# Binder recognition of an archaeal HEPN domain-containing protein

Target sequence: MNERIKRPDTKNALSIVNAAERELNYTLKLPVNEESAFNVIRNIYECFRMLGDARLVSKGINSQDHIEQIKELETIQVKTDRPIKLINALRRIRHNINYYGYIPSKAEAEDAISIAKACFSPILESIREEMK

Starting minibinder: MAKYFDDDGKLRPLTPEQRREFIRDFNRAYAILRARGITQRTVLVAMDGLDMTDEQYALAIFILAERVERQ

Backbone model:
Amino acid sequence: MNERIKRPDTKNALSIVNAAERELNYTLKLPVNEESAFNVIRNIYECFRMLGDARLVSKGINSQDHIEQIKELETIQVKTDRPIKLINALRRIRHNINYYGYIPSKAEAEDAISIAKACFSPILESIREEMK
Amino acid sequence: MAKYFDDDGKLRPLTPEQRREFIRDFNRAYAILRARGITQRTVLVAMDGLDMTDEQYALAIFILAERVERQ
């Protein structure tokens, strides 16, 4: 929950962004069914969390708080095909999976994929532009 | 919901057996909601703009399922 101000680190931030993009591309190739749904959701969420983390790192802020990392994405003013606020919904579903044993459906994984396809690239492009 | 949550809405420490019961009950709560056409997405949209902790959200799911089941 602790945050410290550091020097902005654009090179590290770009590395995180690139890793998140690679992981999402891999995740979108995975089979989606009732058994895989919880992992698909967790993977998609992690990719978005990494983008928020990268944005904070580029500002010199080291945060371990997932809520702060996701809120960082909610401040980006970019057009997306689905609302960016749905990314916080992914955070809550991931929390329920990891800590409350929630068993998500295939349909919920399909919705997470739809959110990723709608939101990830515009957010990623916005973050890359900030770091130029 | 005093069984799992204290008066402040925080999740109590659970033994391994209590945790298995909690997981079963939490998923049962969602099954009740789904049977009435209420998905997790529907609940998340309805609660949009509320500043809830994750524990408060989980408690709200139990309360909503109980209310819906009584109807």

All structures and binding effects described here were computed rather than measured, and may be mistaken.

## The binder's second and third helices

The first design carried L50F in helix 2, where the leucine had no steady contact with the target. The mutation was predicted to be neutral for binding, so the starting binder remained the reference, the best design so far. The phenylalanine found no lasting partner either.

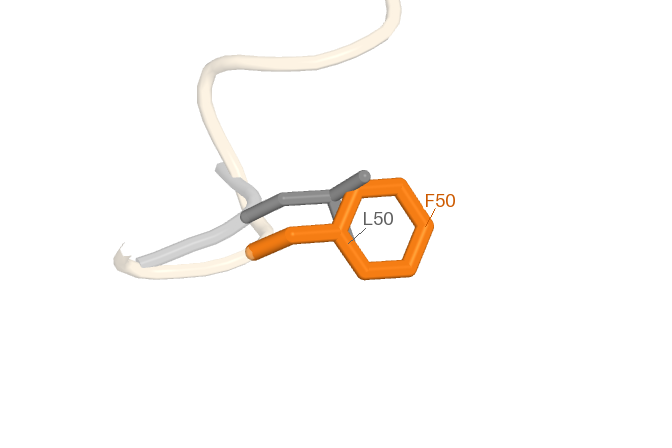
L50F, with the old side chain gray and the new one orange; target residues, blue in other close-ups, are too distant to be drawn. In every panel, a dashed line is a polar contact in that particular model; the text counts only contacts that most of the models share.

Y57W replaced a helix 3 tyrosine that lay against target R92. The computed effect was neutral, and the mutation was not kept. Tryptophan rested on the same arginine, apparently gaining nothing from its larger ring system.

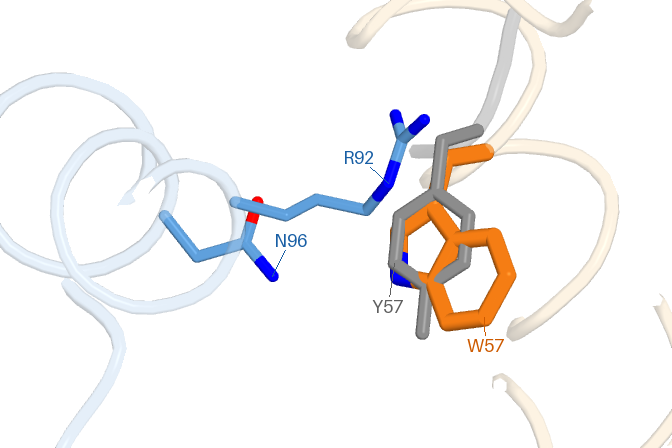
Y57W beside target R92 and N96.

L50W/M52Q changed L50 together with a loop methionine whose backbone hydrogen-bonded to target R92. This was likely a far poorer binder than the reference. It could not be placed reliably on the target, so no contacts explained the loss, and neither mutation could be blamed alone.

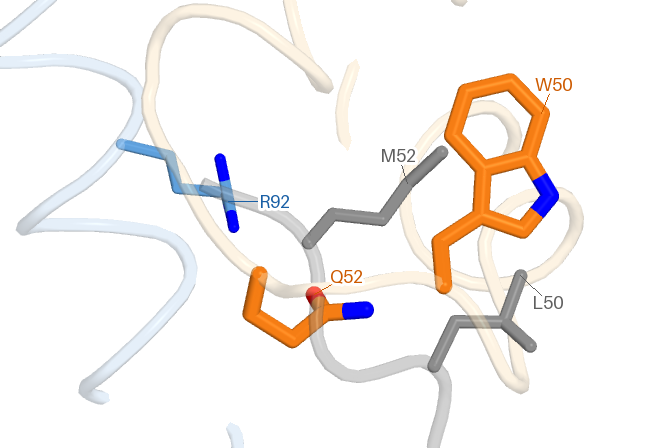
L50W/M52Q with target R92.

## The target surface around Y100

N27F altered helix 1, where the asparagine hydrogen-bonded to the backbone of target G101 and I103 and leaned on I103. With it installed, the binder was expected to be greatly inferior. No dependable complex emerged. A phenyl ring cannot replace an amide's hydrogen bonds, and its bulk may also have crowded the target loop.

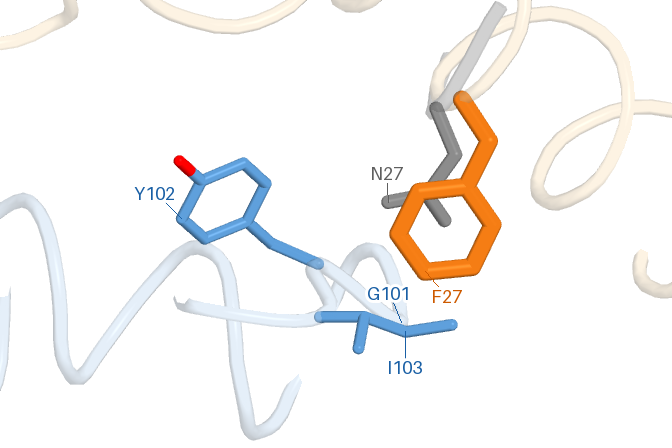
N27F laid onto the reference pose, with target G101, Y102 and I103.

R19F removed a helix 1 arginine that hydrogen-bonded to the backbone of target Y99. It was predicted to be strongly detrimental to binding. The binder's position became uncertain, plausibly because an exposed backbone carbonyl needs a donor, which phenylalanine lacks.

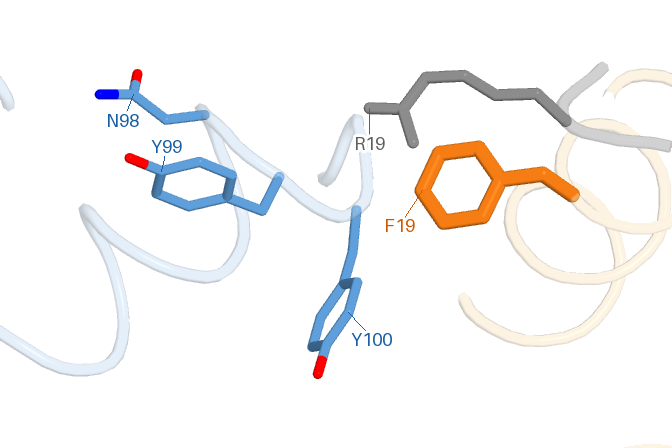
R19F near target N98, Y99 and Y100.

F26W enlarged the helix 1 ring that nestled against target N96, Y100 and Y102. The prediction was highly unfavorable. No trustworthy arrangement was found, but the result suggested that a space suited to a phenyl ring could not accept an indole.

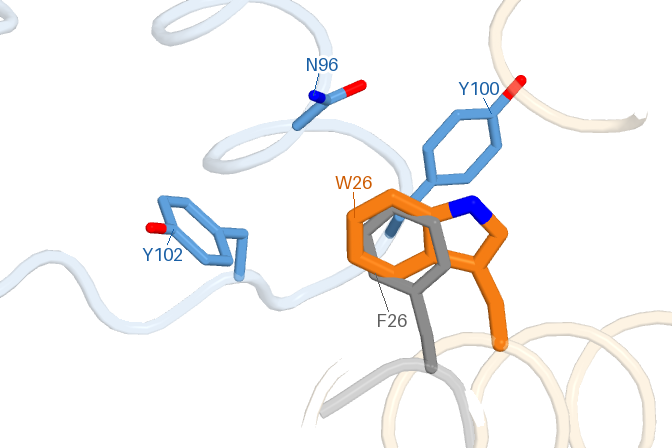
F26W among target N96, Y100 and Y102.

N27W/D54F replaced the backbone-binding asparagine along with a helix 3 aspartate, which formed salt bridges with target R91 and R92 and both touched and hydrogen-bonded to H95. The design was modelled as a much poorer binder than the reference, still the starting sequence. It had no well-defined binding mode. Each mutation exchanged an engaged polar group for a bulky ring, so either could have been responsible.

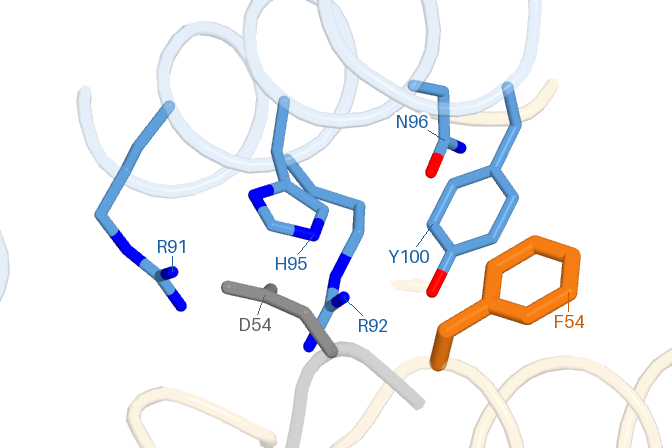
D54F with target R91, R92, H95, N96 and Y100.

E55D shortened a helix 3 glutamate that only grazed target Y100. With this mutation, the binder was predicted to be far superior, and it became the reference. D55 made backbone and side-chain hydrogen bonds with Y100. The backbone of binder D54 also bonded to Y100, and binder Y30 to target N96, although binder Q40 lost its hydrogen bonds to target N96 and Y102. Since the charge was unchanged, the likely explanation was reach: a shorter acid may have let helix 3 settle against the tyrosine.

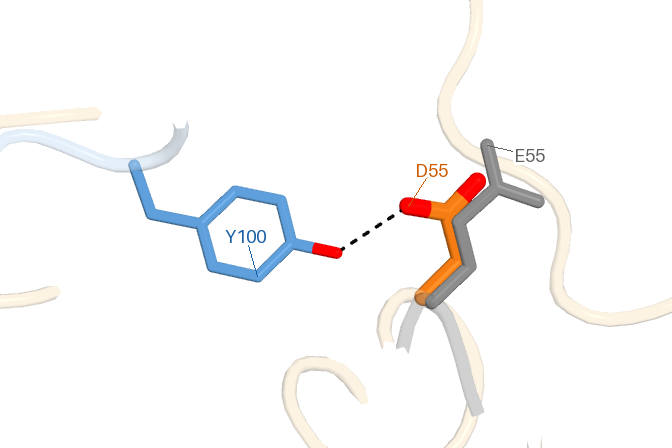
E55D beside target Y100.

## The target helix bearing R92

Y30N/L44M was made on the E55D background. In helix 1, Y30 had hydrogen-bonded to target N96 and rested on Y102; in helix 2, L44 had covered target A89 and R92. The pair was predicted to be beneficial for binding, and both mutations were carried forward. N30 still touched Y102, M44 reached target I93 as well, and binder Q40 recovered its bond to N96 while leaving I93. The smaller residue at 30 may have given Q40 access to N96, but this design alone could not divide the credit.

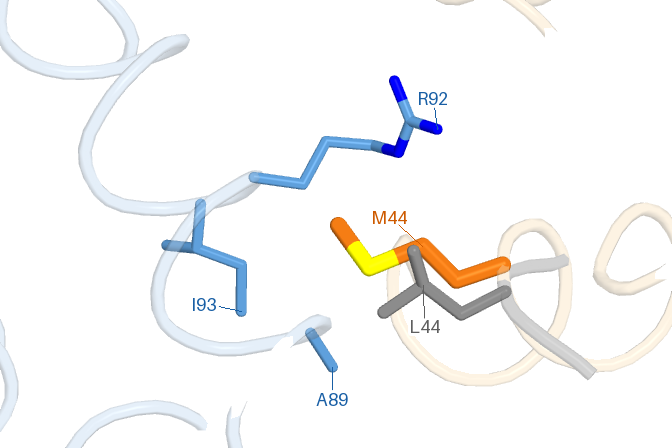
L44M against target A89, R92 and I93.

M52L changed the loop residue whose backbone bonded to target R92. Its effect on binding was computed to be neutral, and methionine stayed. Leucine preserved the bond, as might be expected of a main-chain interaction.

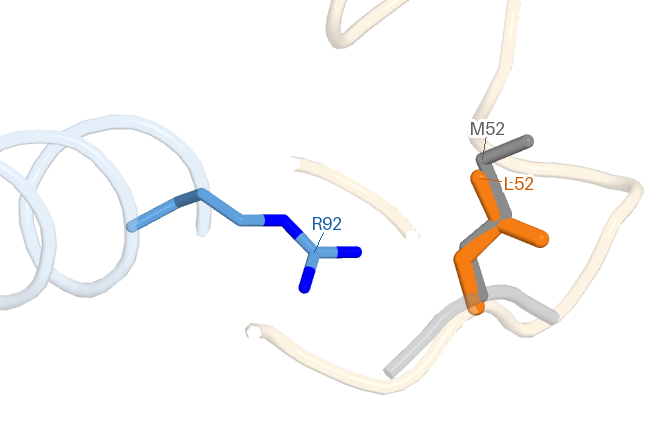
M52L with target R92.

Y57E put an acid in place of the ring lying against target R92. The result was likely a poorer binder than the reference. E57 did form a salt bridge with R92, but the arginine lost its links to binder D54 and the M52 backbone, while gaining one to the M44 backbone. The added charge seemed to compete for a residue that already had suitable partners.

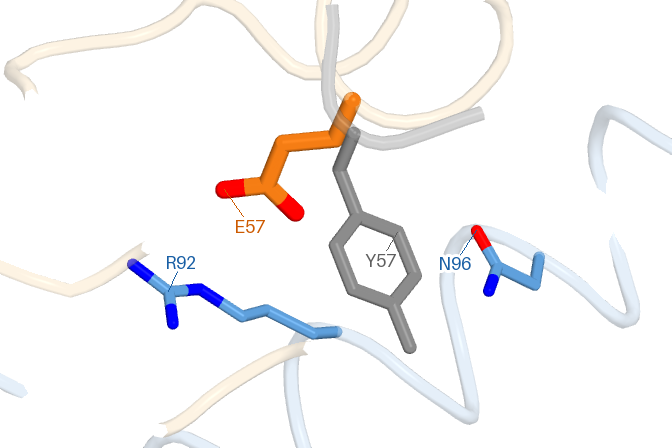
Y57E beside target R92 and N96.

## The target's Y102 loop and neighboring acids

Q40Y replaced the helix 2 glutamine that hydrogen-bonded to target N96 and contacted Y102. With tyrosine installed, the binder was expected to be equivalent, and the reference stood. Y40 lay against target I93, E108 and D111 and hydrogen-bonded to D111, apparently an even trade for the former contacts.

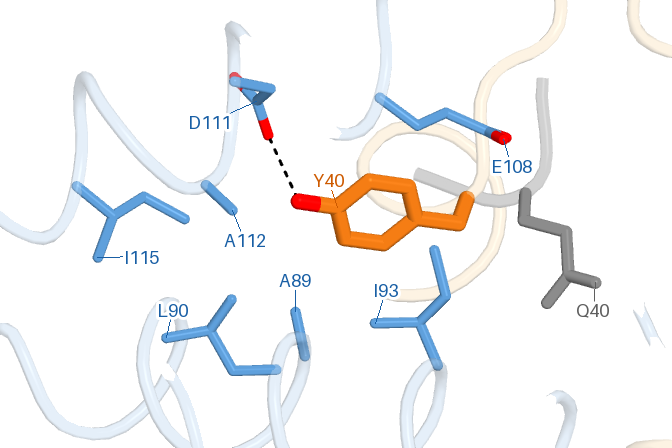
Q40Y with target residues including I93, E108 and D111.

N27F/T53Y combined removal of the amide bound to the backbone of target G101 and I103 with a change to a loop threonine that scarcely reached target R92. It was predicted to be severely detrimental to binding. No reliable placement was obtained. The earlier result for N27F alone offered a sufficient explanation, leaving the effect of T53Y unknown.

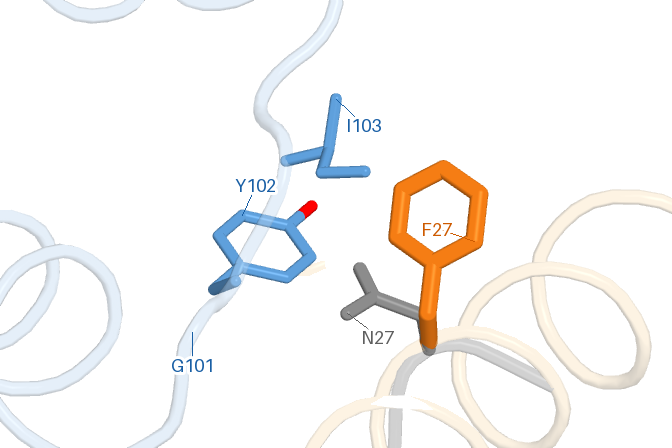
N27F superimposed on the reference pose, with target G101, Y102 and I103.

R41A/M44L altered helix 2. R41 had touched target L86 and paired with D111, though close to the like charge of R82, while M44 had spanned target A89, R92 and I93. The prediction was unfavorable, and the pair was dropped. A41 hardly reached D111, and L44 no longer met I93. Any relief of repulsion was probably outweighed by the lost salt bridge, the reduced packing or both.

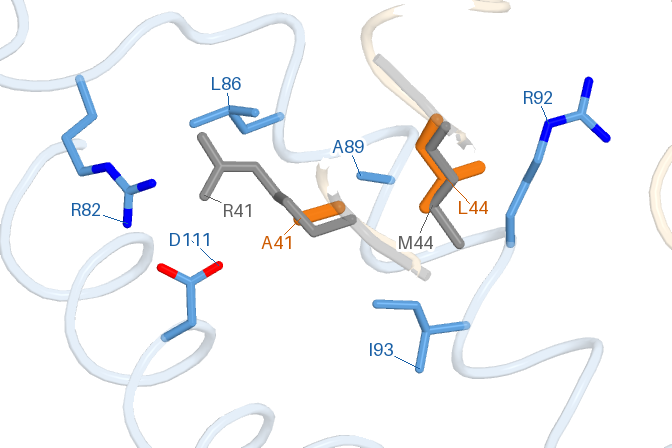
R41A/M44L with target R82, L86, A89, R92, I93 and D111.

N30Y restored the original tyrosine where asparagine touched target Y102. This design was modelled as a poorer binder than the reference, so N30 was retained. Y30 again hydrogen-bonded to target N96, and binder Q40 lost that bond. The reversal isolated a benefit of N30 in the presence of M44 and supported the idea that positions 30 and 40 competed for one partner.

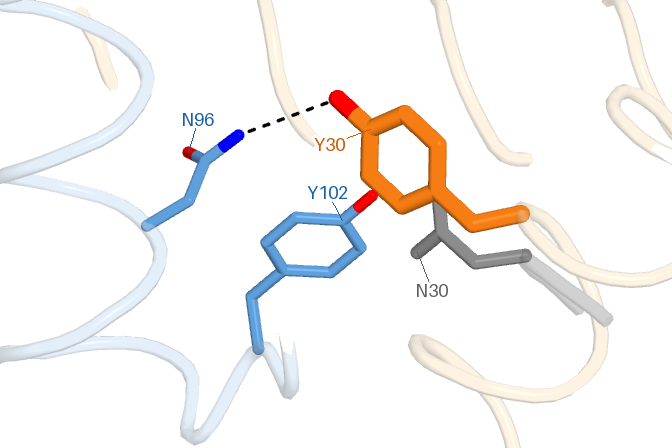
N30Y beside target N96 and Y102.

## The flanks of the interface

L11V/R34E shortened a loop leucine resting on target Y100 and reversed the charge of a helix 1 arginine that, in the reference, only brushed target Y102, I103, S105 and E108. With both installed, the binder was expected to be inferior, and neither was kept. V11 made only glancing contact with Y100, and E34 sat near the negative E108. Weaker packing and repulsion were both plausible causes.

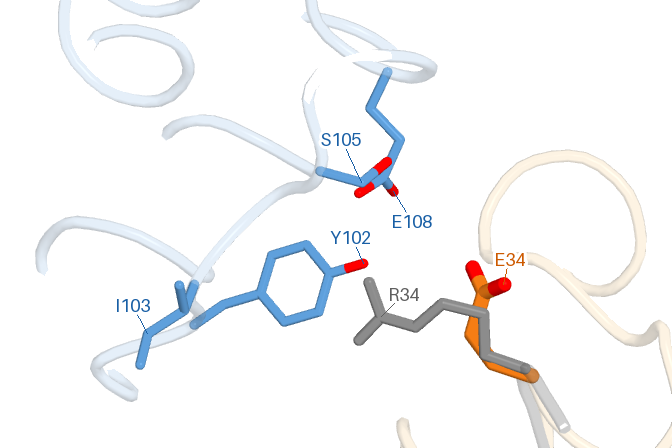
R34E near target Y102, I103, S105 and E108.

Y57S exchanged the helix 3 ring on target R92 for a small hydroxyl-bearing side chain. It was predicted to be beneficial for binding and was adopted. S57 hydrogen-bonded to R92, and binder D48 gained a salt bridge with R92 and a hydrogen bond to target N88, although binder M44 lost contact with target I93. Serine may have helped organize polar partners around the arginine, whereas tyrosine and tryptophan only leaned on it and glutamate displaced existing partners.

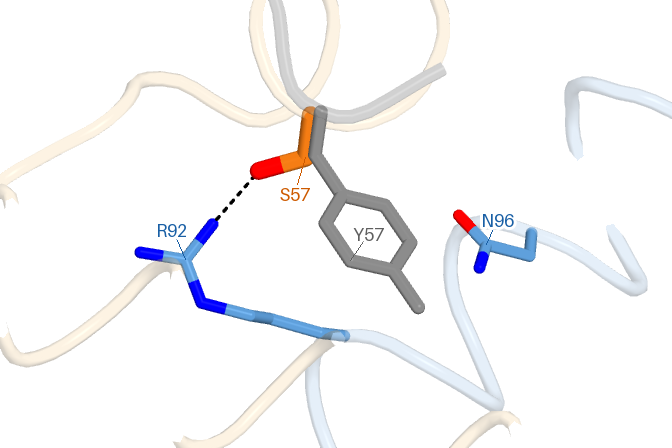
Y57S beside target R92 and N96.

## The interface as a whole

The best design carried Y30N/L44M/E55D/Y57S and was predicted to bind far better than the starting binder, with a confidently modelled interface.

Final sequence: MAKYFDDDGKLRPLTPEQRREFIRDFNRANAILRARGITQRTVMVAMDGLDMTDDQSALAIFILAERVERQ

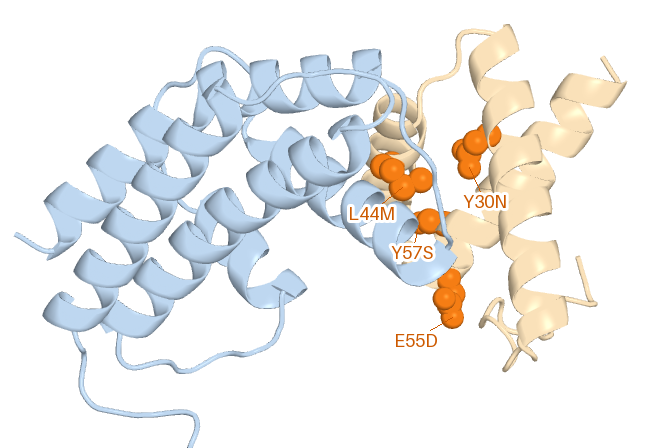
The final complex, with the target pale blue, the binder pale orange and the side chains that differ from the start as orange spheres.

Along target Y99 to I103, the predictions favored polar side chains that could bond to backbone, namely binder R19 and N27, next to a phenylalanine at 26. Target Y100 was best served by nonpolar packing from binder L11, F22, F26 and A58, together with aspartate rather than glutamate at 55, the change with the largest predicted gain.

Around target R92, the favored arrangement combined acids at binder 48 and 54, the backbone of 52 and a small serine at 57. Asparagine was preferred to tyrosine at 30. The best design also kept methionine at 44 and set binder R34 and R41 opposite target E108 and D111, although these positions were only varied in paired mutations.

The predictions argued against aromatic rings at binder 19 or 27, tryptophan at 26 and glutamate at 57, and less directly against losing the acid at 54 or introducing one at 34. Larger rings at 40, 50 or 57 brought no gain. Overall, they favored side chains whose length and hydrogen-bonding groups fitted the target while leaving room for their neighbors' interactions.